Changing a small binder against a DNA adenine methyltransferase

The target is a DNA N-6-adenine-methyltransferase, an enzyme that attaches methyl groups to adenine in DNA; the sequence used may be only one domain of it. The binder is a 91-residue minibinder.

Target sequence: MNTDLMFSSKTDLWYTPIDFYEGLNSEFNFTLDPCSTHKNAKCAKHFTEDDNGLLQNWGGEVVFCNPPYGRVLKEWVKKASDEAKKPNTTVVMLIPARTDTTYFHDYIYNKAKEVRFIRGRLKFGGSKNAAPFPSMVVVF

Starting binder sequence: QYFNVSMEELGAAILKEDPGMENVVARGMERYGDMVFRLSEDDIQQILMFAGYLVAGIDDEDEELSEADQRAFEALMQQFADRSLEMKRQQ

In silico complex, binder last:
């Protein structure tokens, strides 16, 4: 059987653990999820892969963003940084805690409002196993 | 539930999500040949997530994974290969 039949998209693979999301949501009261599926969206207002959240306006929102983690991740980090400069806009990202990347140094280190390094490893996408990398929450 | 996954099938899944893994996948196909991995859905998810994590460090479109990152991915694959062989011996 083709492994493509076992997974529908990167977004479906990396969706945020519900308990972790609810903890952040109690603090921030999120209004927008710019990179989700209709099935896995955390907010009523959300953008799917077909919408392409990178092209959308996030201004005036309190954004929870768990983006795809591959090569496109740096584009999402830049987008979050840029959108957070708009009035009444907060962007909270959940991304790998990878401090040796250009996106960390260009947009996060000594530039984000807050960085929270998560102790241990998260279990994404309903997985029984923890992710093979550490995570951080970045508030822009 | 465990699935029987060839290196070819796994490589195709990796490259679909993360173009930048080509050299690692090619080396895996050479190393493992016709070997069949015994992988759960969680195992496949871990492999694909780790590939994404590694390629997130590539800044340029033409840049390949560093040698250290290639070895890190190969070490993960070898752990699954070893486990798959042990599971077959116990059958």
């Amino acid at each position: 059987m083709n492994t493509d039949l076992m997974f529908s998209s990167k977004t479906d693979l990396w969706y945020t653990p519900i308990d972790f999301y609810e903890g952040l949501n109690s603090e921030f009261n999120f209004t927008l999820d710019p990179c989700s599926t209709h099935k896995n969206a955390k907010c009523a207002k959300h953008f799917t892969e077909d919408d392409n959240g990178l092209l959308q306006n996030w201004g005036g929102e309190v954004v929870f963003c768990n983006p795809p983690y591959g090569r496109v991740l740096k584009e999402w980090v830049k987008k979050a940084s840029d959108e957070a400069k708009k009035p009444n806009t907060t962007v909270v990202m959940l991304i790998p805690a990878r401090t040796d990347t250009t996106y960390f140094h260009d947009y996060i280190y000594n530039k984000a409002k807050e960085v929270r390094f998560i102790r241990g490893r998260l279990k994404f996408g309903g997985s029984k196993n923890a992710a093979p990398f550490p995570s951080m929450v970045v508030v822009f | 539930q465990y699935f029987n996954v060839s290196m070819e099938e796994l490589g195709a899944a990796i490259l679909k999500e993360d173009p930048g893994m080509e050299n690692v996948v090619a080396r895996g196909m050479e190393r493992y040949g016709d070997m069949v991995f015994r992988l759960s859905e969680d195992d496949i998810q871990q492999i694909l997530m780790f590939a994404g994590y590694l390629v997130a460090g590539i800044d340029d479109e033409d840049e390949e994974l560093s040698e250290a990152d290639q070895r890190a991915f190969e070490a993960l694959m070898q752990q699954f290969a070893d486990r798959s062989l042990e599971m077959k011996r116990q059958q």

All structures and outcomes here are computed; they reflect predicted interface quality, and no experiment stands behind them.

The target's site mixes greasy and charged features. Met6, Phe7, Trp14, Pro132 and Phe133 offer nonpolar surface, while Lys10, Arg71, Lys74 and Arg98 bring positive charge. The starting binder covers much of it with helix 3, where Ile44, Met49, Phe50 and Tyr53 pack against the target. Asp42 hydrogen-bonds to the target's Ser127, and acidic residues in the loop after the helix lie near Arg71 and Lys74.

Each candidate below alters the baseline, the best design so far. It becomes the new baseline only if it is predicted to bind better; otherwise its replacements are dropped.

The first candidate carries Q45Y and Q46I, neighbours in helix 3. Its affinity for the target is predicted to be maintained, so the baseline stays. Gln45 packs on Phe7 and hydrogen-bonds to the backbone of Leu13 and Phe124; Tyr45 packs on Leu13 and Trp14 instead. Gln46 gives up a bond to the backbone of Ala130, and Ile46 packs on Asn129 and Pro132. Perhaps the added nonpolar contact offsets the lost hydrogen bonds.

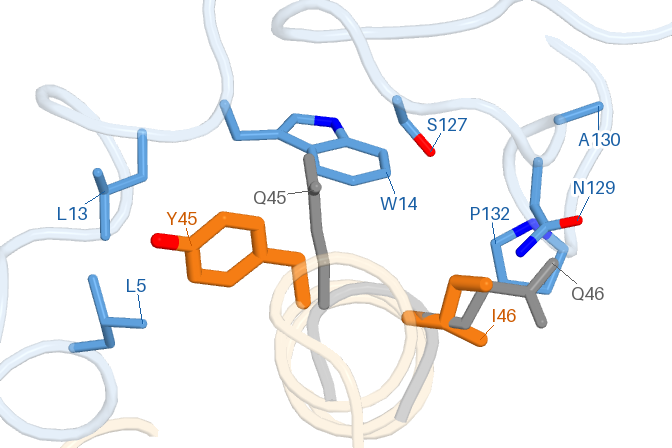
Q45Y and Q46I, with the old side chains gray, the new ones orange and target residues including Leu13, Trp14, Asn129 and Pro132 blue. Each close-up shows one of several predicted models, with close polar atoms joined by dashes; only those that persist from model to model count as bonds in the text.

The next candidate combines A13L in helix 1 with D18Y in the loop after it. Its interface with the target is expected to bind better, and both replacements join the baseline. Ala13 only grazes the target's Thr3, whereas Leu13 packs on it. Asp18 gives up a salt bridge with Lys10, but Tyr18 packs on Trp14 and Gly70. The larger nonpolar and aromatic surfaces probably help, though the two effects cannot be separated.

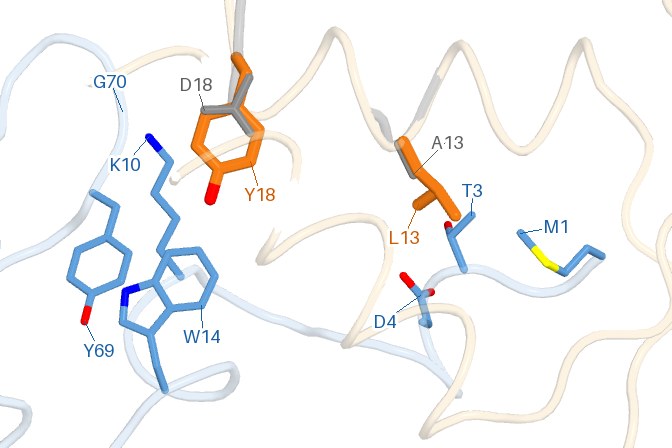
A13L and D18Y beside the target's Thr3, Lys10, Trp14 and Gly70.

Now come F3Q, E17I, D42S and Y53W. Relative to the baseline, predicted binding deteriorates. In strand 1, Phe3 packs on Met6, while Gln3 shifts to Met1. Ile17 loses Glu17's contact with Lys10. Ser42 still reaches Ser127 and Lys128, and Trp53 even adds contacts with Ala97 and Pro134. Losing an aromatic side chain at 3 and a charge at 17 may contribute, but the larger Trp53 contact evidently does not rescue the set.

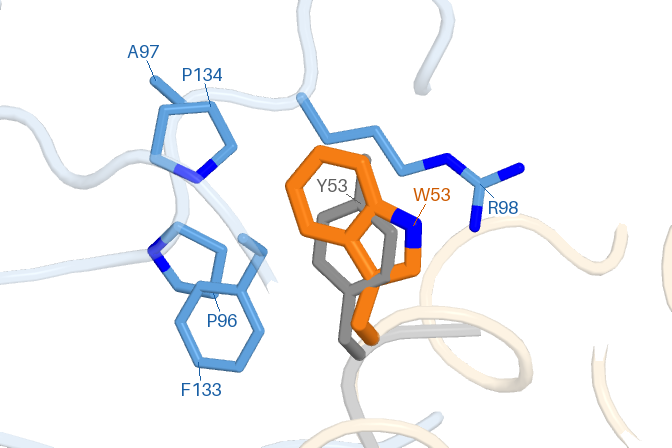
Y53W beside the target's Pro96, Arg98, Phe133 and Pro134.

The following candidate has D42V, I44V, F50L and D60L. With these present, the binder's hold on the target is expected to loosen. Val42 packs on Ser127 but cannot keep the side-chain hydrogen bond. Val44 retains Phe7 and loses Met6, and Leu50 still packs on Pro132. In the loop, Leu60 cannot form Asp60's salt bridge with Lys74. The likeliest cost is this loss of polar and charged pairing, shared among several changes.

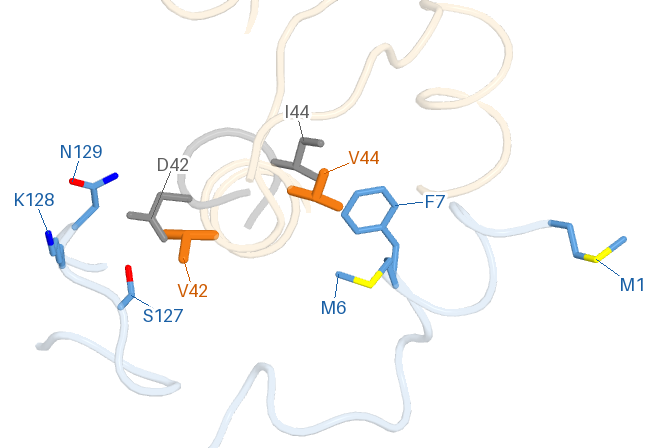
D42V and I44V beside the target's Met6, Phe7, Ser127 and Lys128.

Another candidate brings I44M, Y53F, L54E and G57Q, all in helix 3. Its bond with the target is modelled as far weaker than the baseline's. Met44 and Phe53 keep their predecessors' contacts, Glu54 gains a salt bridge with Arg98, and Gln57 packs on Arg98. Elsewhere, Asp60 loses its salt bridge with Lys74 and Ala56 its contact with Leu73. Those losses may matter, but the contacts do not clearly explain so large a drop.

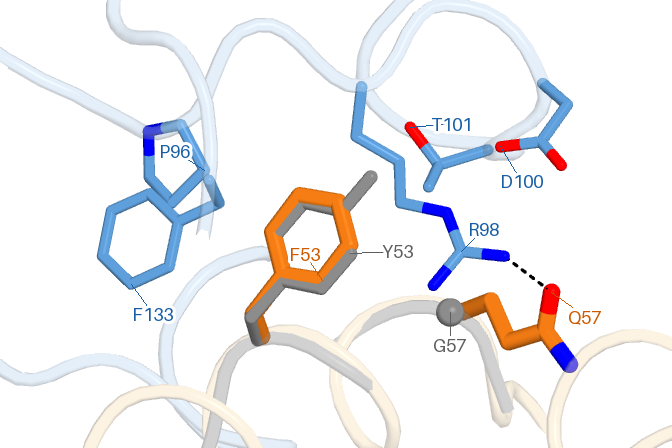
Y53F and G57Q beside the target's Pro96, Arg98, Thr101 and Phe133.

Next are D42S, G52I, Y53F and V55Q, also in helix 3. The variant's affinity for the target is predicted to decrease. Ser42 hydrogen-bonds to Asn129 rather than Ser127, and Phe53 again keeps the listed contacts of Tyr53. Ile52 packs on Trp14 and Tyr69, but the backbone-to-backbone bond between Gly52 and the target's Gly70 disappears. Gln55 keeps Arg71 and loses Gly70. A bulky side chain at 52 may crowd out that close backbone approach.

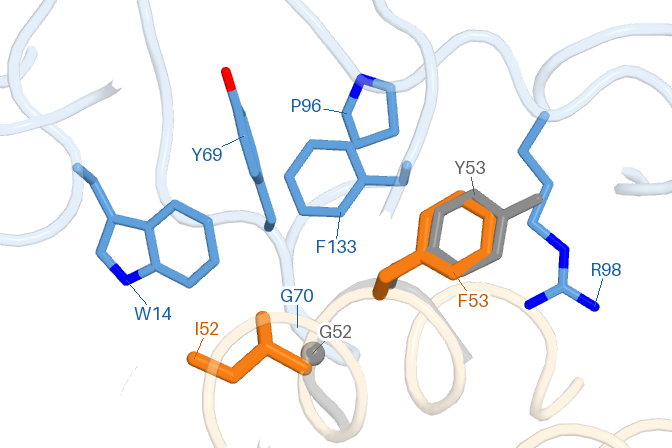
G52I and Y53F beside the target's Trp14, Tyr69, Gly70 and Arg98.

This candidate carries F3L, E17I, Q45I and A56F. Its interface with the target is expected to bind worse. Leu3 moves from Met6 to Met1, while Ile17 still touches Lys10. Ile45 packs on Phe7, Leu13 and Gly126 but gives up Gln45's hydrogen bonds to the backbone of Leu13 and Phe124. Phe56 extends beyond Leu73 to Arg98 and Tyr103. More nonpolar contact does not bring a gain here, possibly because polar bonds are lost.

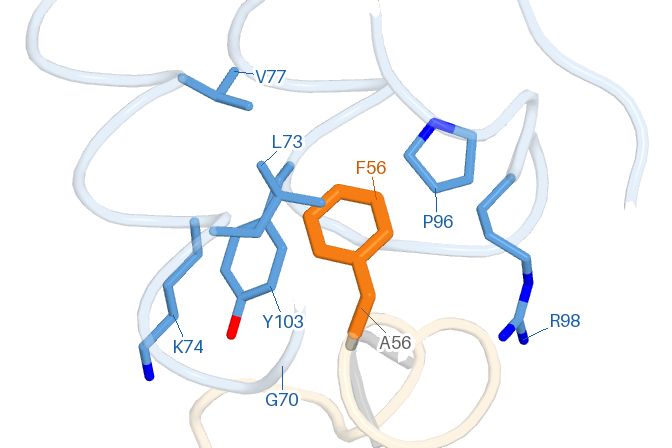
A56F beside the target's Leu73, Arg98 and Tyr103.

Q45H and A56P come together in helix 3. Against the baseline, predicted binding deteriorates. His45 packs on Leu13 and Gly125 without Gln45's backbone-directed hydrogen bonds. Pro56 packs on Gly70 and Tyr103 instead of Leu73. Asp42 also loses its bond to Ser127, and Asp60 its salt bridge with Lys74. Proline is a poor fit within a helix, so it may disturb the neighbouring contacts.

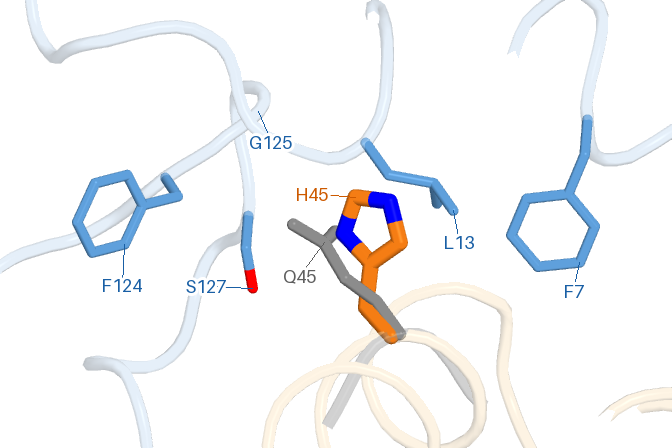
Q45H beside the target's Leu13, Phe124 and Gly125.

A smaller set follows, D42S and Y53W. With both present, the binder's hold on the target is expected to loosen greatly. Ser42 now only grazes Ser127, Lys128 and Asn129, so Asp42's hydrogen bond is gone. Trp53 retains Pro96, Arg98 and Phe133 and adds Ala97 and Pro134. The lost bond at 42 may contribute, but the contacts do not show why the drop is so large.

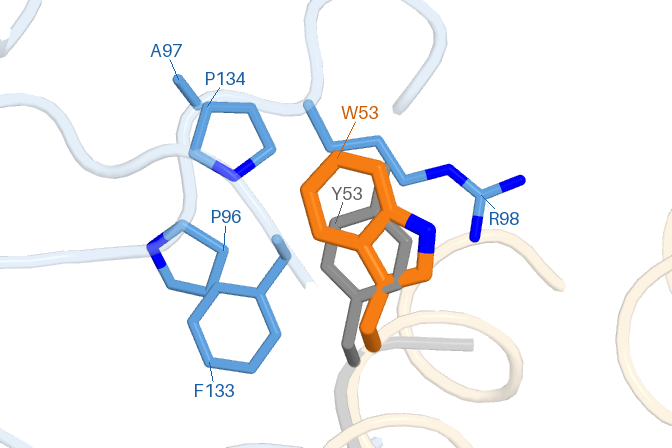
Y53W beside the target's Ala97, Arg98, Phe133 and Pro134.

D42N and A56S make up the next candidate. Its bond with the target is modelled as about as strong as the baseline's, which stays in place. Asn42 loses the hydrogen bond to Ser127 and makes only light contact there. Ser56 keeps Leu73 and adds Gly70, while the binder's Leu48 newly packs on Trp14. A small side chain at 56 appears to fit, and the new contacts may compensate for the lost bond.

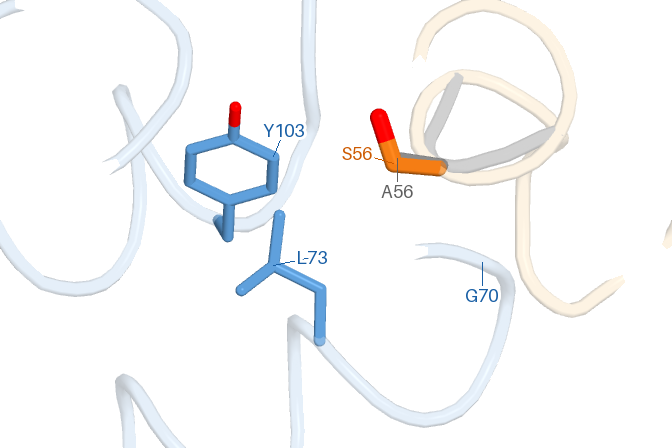
A56S beside the target's Gly70, Leu73 and Tyr103.

L13I, E17Q, F50L and D60T are tried together. The variant's affinity for the target is predicted to be maintained, without a gain to carry forward. Ile13 still packs on Thr3, and Leu50 on Pro132. Gln17 leaves Lys10 and grazes Asp12; Thr60 loses the salt bridge with Lys74. New packing by Gln45 and Leu48 on Trp14 may balance these losses.

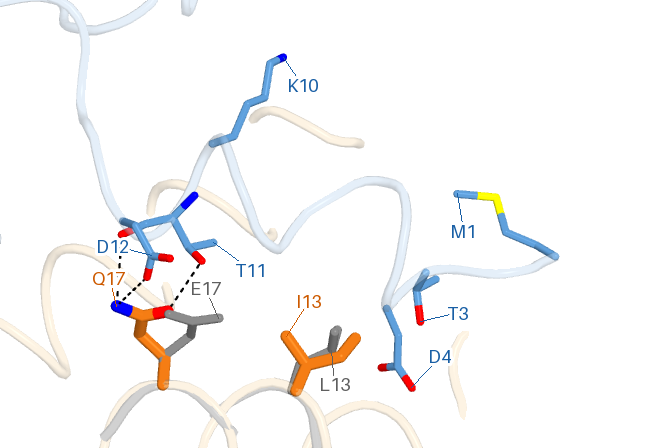
L13I and E17Q beside the target's Thr3, Lys10 and Asp12.

The next pair is A56F in helix 3 and D62S in the following loop. The interface with the target is expected to bind far worse. Phe56 packs on Leu73, Arg98 and Tyr103, so it gains contact. Ser62 only grazes Arg71, where Asp62 had a backbone hydrogen bond. Removing a negative charge near Arg71 is a plausible cost, though Phe56 may also contribute.

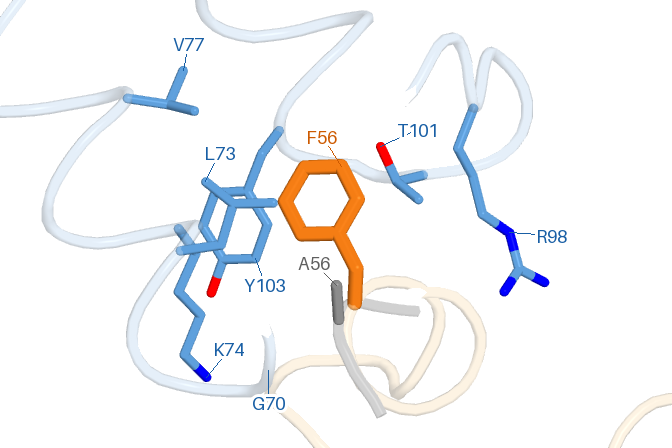
A56F beside the target's Leu73, Arg98 and Tyr103.

D42H, M49D, Y53V and D59Y follow. Relative to the baseline, predicted binding deteriorates sharply. Met49 packs on Trp14, Phe124, Ala131, Pro132 and Phe133; Asp49 keeps none of these and touches Tyr69. His42 loses the hydrogen bond to Ser127. Val53 still reaches Pro96, Arg98 and Phe133, and Tyr59 packs on Thr102. Placing a charge where a nonpolar side chain met a greasy surface is the likeliest problem.

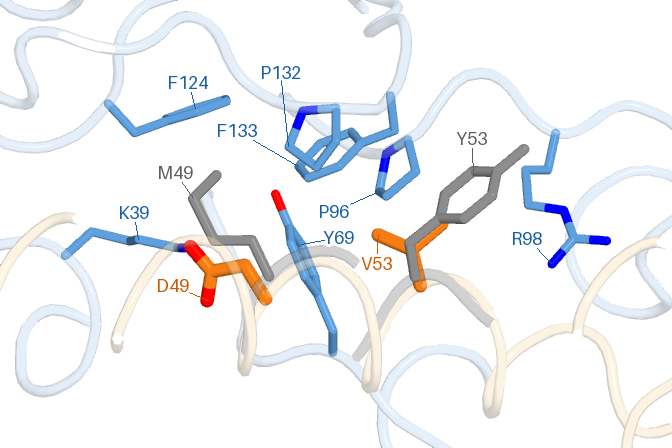
M49D and Y53V beside the target's Tyr69, Phe124, Pro132 and Phe133.

E17Y and P19E change the end of helix 1 and the nearby loop. With them, the binder's hold on the target is expected to stay about the same, and the baseline remains. Tyr17 still packs on Lys10 and adds a backbone hydrogen bond to it, while residue 19 grazes Arg71 before and after. Binder Lys16 gains a salt bridge with Asp4, but Asp42 loses its bond to Ser127. These gains and losses may cancel.

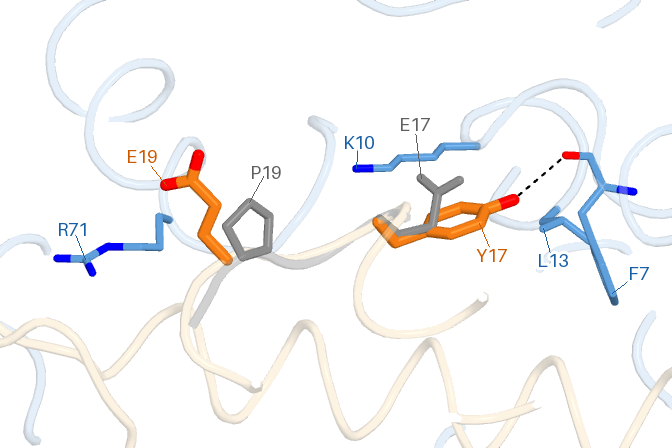
E17Y and P19E beside the target's Lys10 and Arg71.

In strand 1, the replacements are F3Y and V5A. The bond with the target is modelled as about as strong as in the baseline, so neither is adopted. Tyr3 packs on Met6 just as Phe3 does, consistent with an aromatic ring suiting this spot. Ala5 loses Val5's contact with Met1, apparently at little cost.

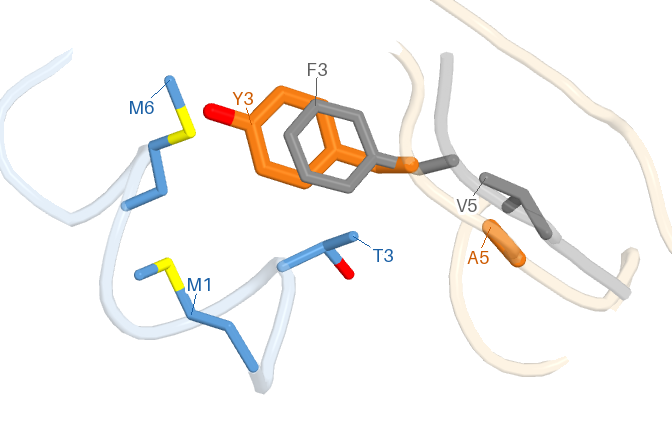
F3Y and V5A beside the target's Met1, Thr3 and Met6.

Y18N and Y53E are next. The variant's affinity for the target is predicted to decrease. Asn18 loses Tyr18's packing on Trp14 and Gly70. Glu53 keeps its neighbours and gains a salt bridge with Arg98, which evidently is not enough. Losing aromatic surface at both positions may explain the drop.

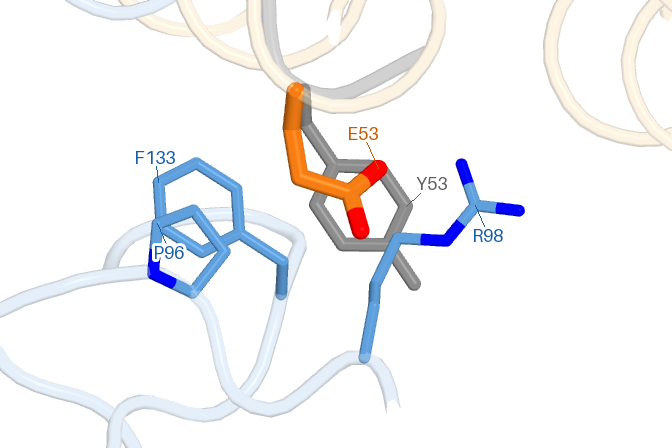
Y53E beside the target's Pro96, Arg98 and Phe133.

Another set contains N4V, E9L, M49V and F50L. Its interface with the target is expected to bind worse. Val4 has no lasting contact, Leu9 packs on Met1, and Leu50 keeps Pro132. Val49 loses Phe124 and Ala131, while Asp60 loses its salt bridge with Lys74. The shorter side chain at 49 probably fills the nonpolar surface less well.

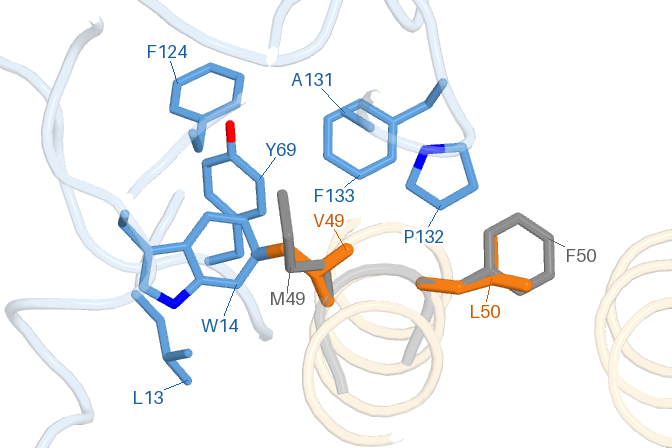
M49V and F50L beside the target's Trp14, Phe124, Pro132 and Phe133.

The last candidate carries F3Y, E17R, Q46E and D62E. Against the baseline, predicted binding improves by a large margin, and all four replacements are adopted. Tyr3 keeps Met6. Arg17 trades packing on Lys10 for a hydrogen bond to Thr11. Glu46 hydrogen-bonds to Asn129 and packs on Pro132, replacing Gln46's bond to the backbone of Ala130. Glu62 keeps the backbone bond to Arg71, and Asp42 gains one to Asn129. The new polar bonds probably help, but no single replacement can claim the gain.

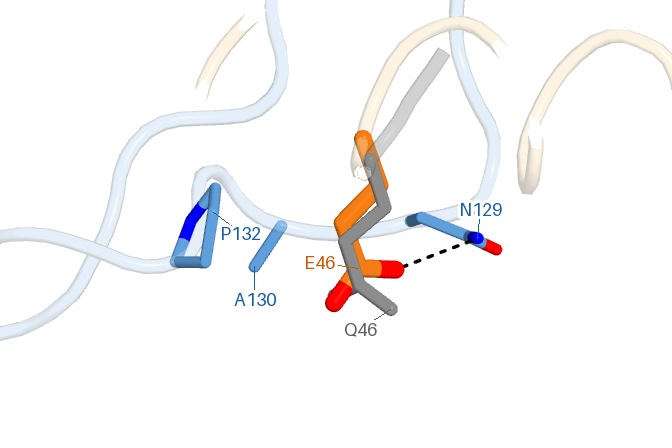
Q46E beside the target's Asn129, Ala130 and Pro132.

This last candidate is the best design overall, predicted to bind far better than the start. It carries F3Y, A13L, E17R, D18Y, Q46E and D62E.

Final binder sequence: QYYNVSMEELGALILKRYPGMENVVARGMERYGDMVFRLSEDDIQEILMFAGYLVAGIDDEEEELSEADQRAFEALMQQFADRSLEMKRQQ

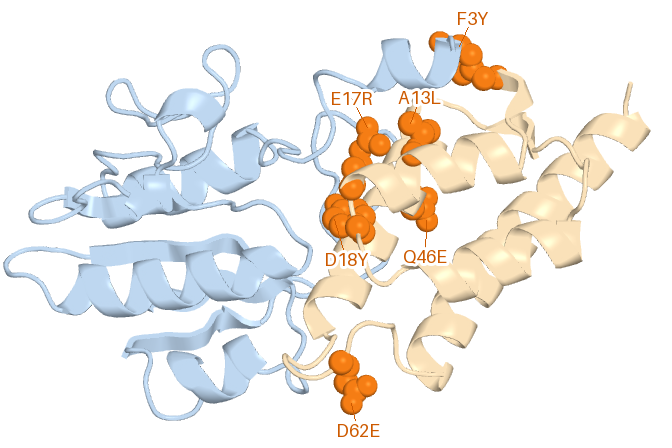
The whole final complex, with the target pale blue, the binder pale orange and the side chains that differ from the start shown as orange spheres.

What does this target want from a binder? The predictions favor a helix with nonpolar side chains facing its greasy surface and polar ones at the edges. Position 49 favors a long nonpolar residue such as Met: Val and Asp both come in losing sets. Position 53 favors Tyr, since sets with Trp, Phe, Val or Glu all fall, although contacts alone do not explain why. Position 44 favors Ile over Val or Met, again only from combined changes. Leu at 50 appears in both level and losing sets, so it remains unsettled.

Around the helix, an aromatic residue suits position 3, while Leu at 13 and Tyr at 18 arrive together in a gain. Gly52 allows a close backbone contact, and position 56 seems to prefer something small, Ala or Ser, over Phe or Pro. Asp at 42 looks useful for Ser127 and its neighbours, though Asn comes out level. Glu at 46 and Arg at 17 look promising, but only as part of one successful set. An acid at 62 suits the surroundings of Arg71; one at 60 can pair with Lys74, though the level result with Thr suggests that pairing is not essential.

The predictions advise against putting charge into the Met49 pocket, bulk at Gly52 or proline at 56, and against counting extra contacts as proof of better binding.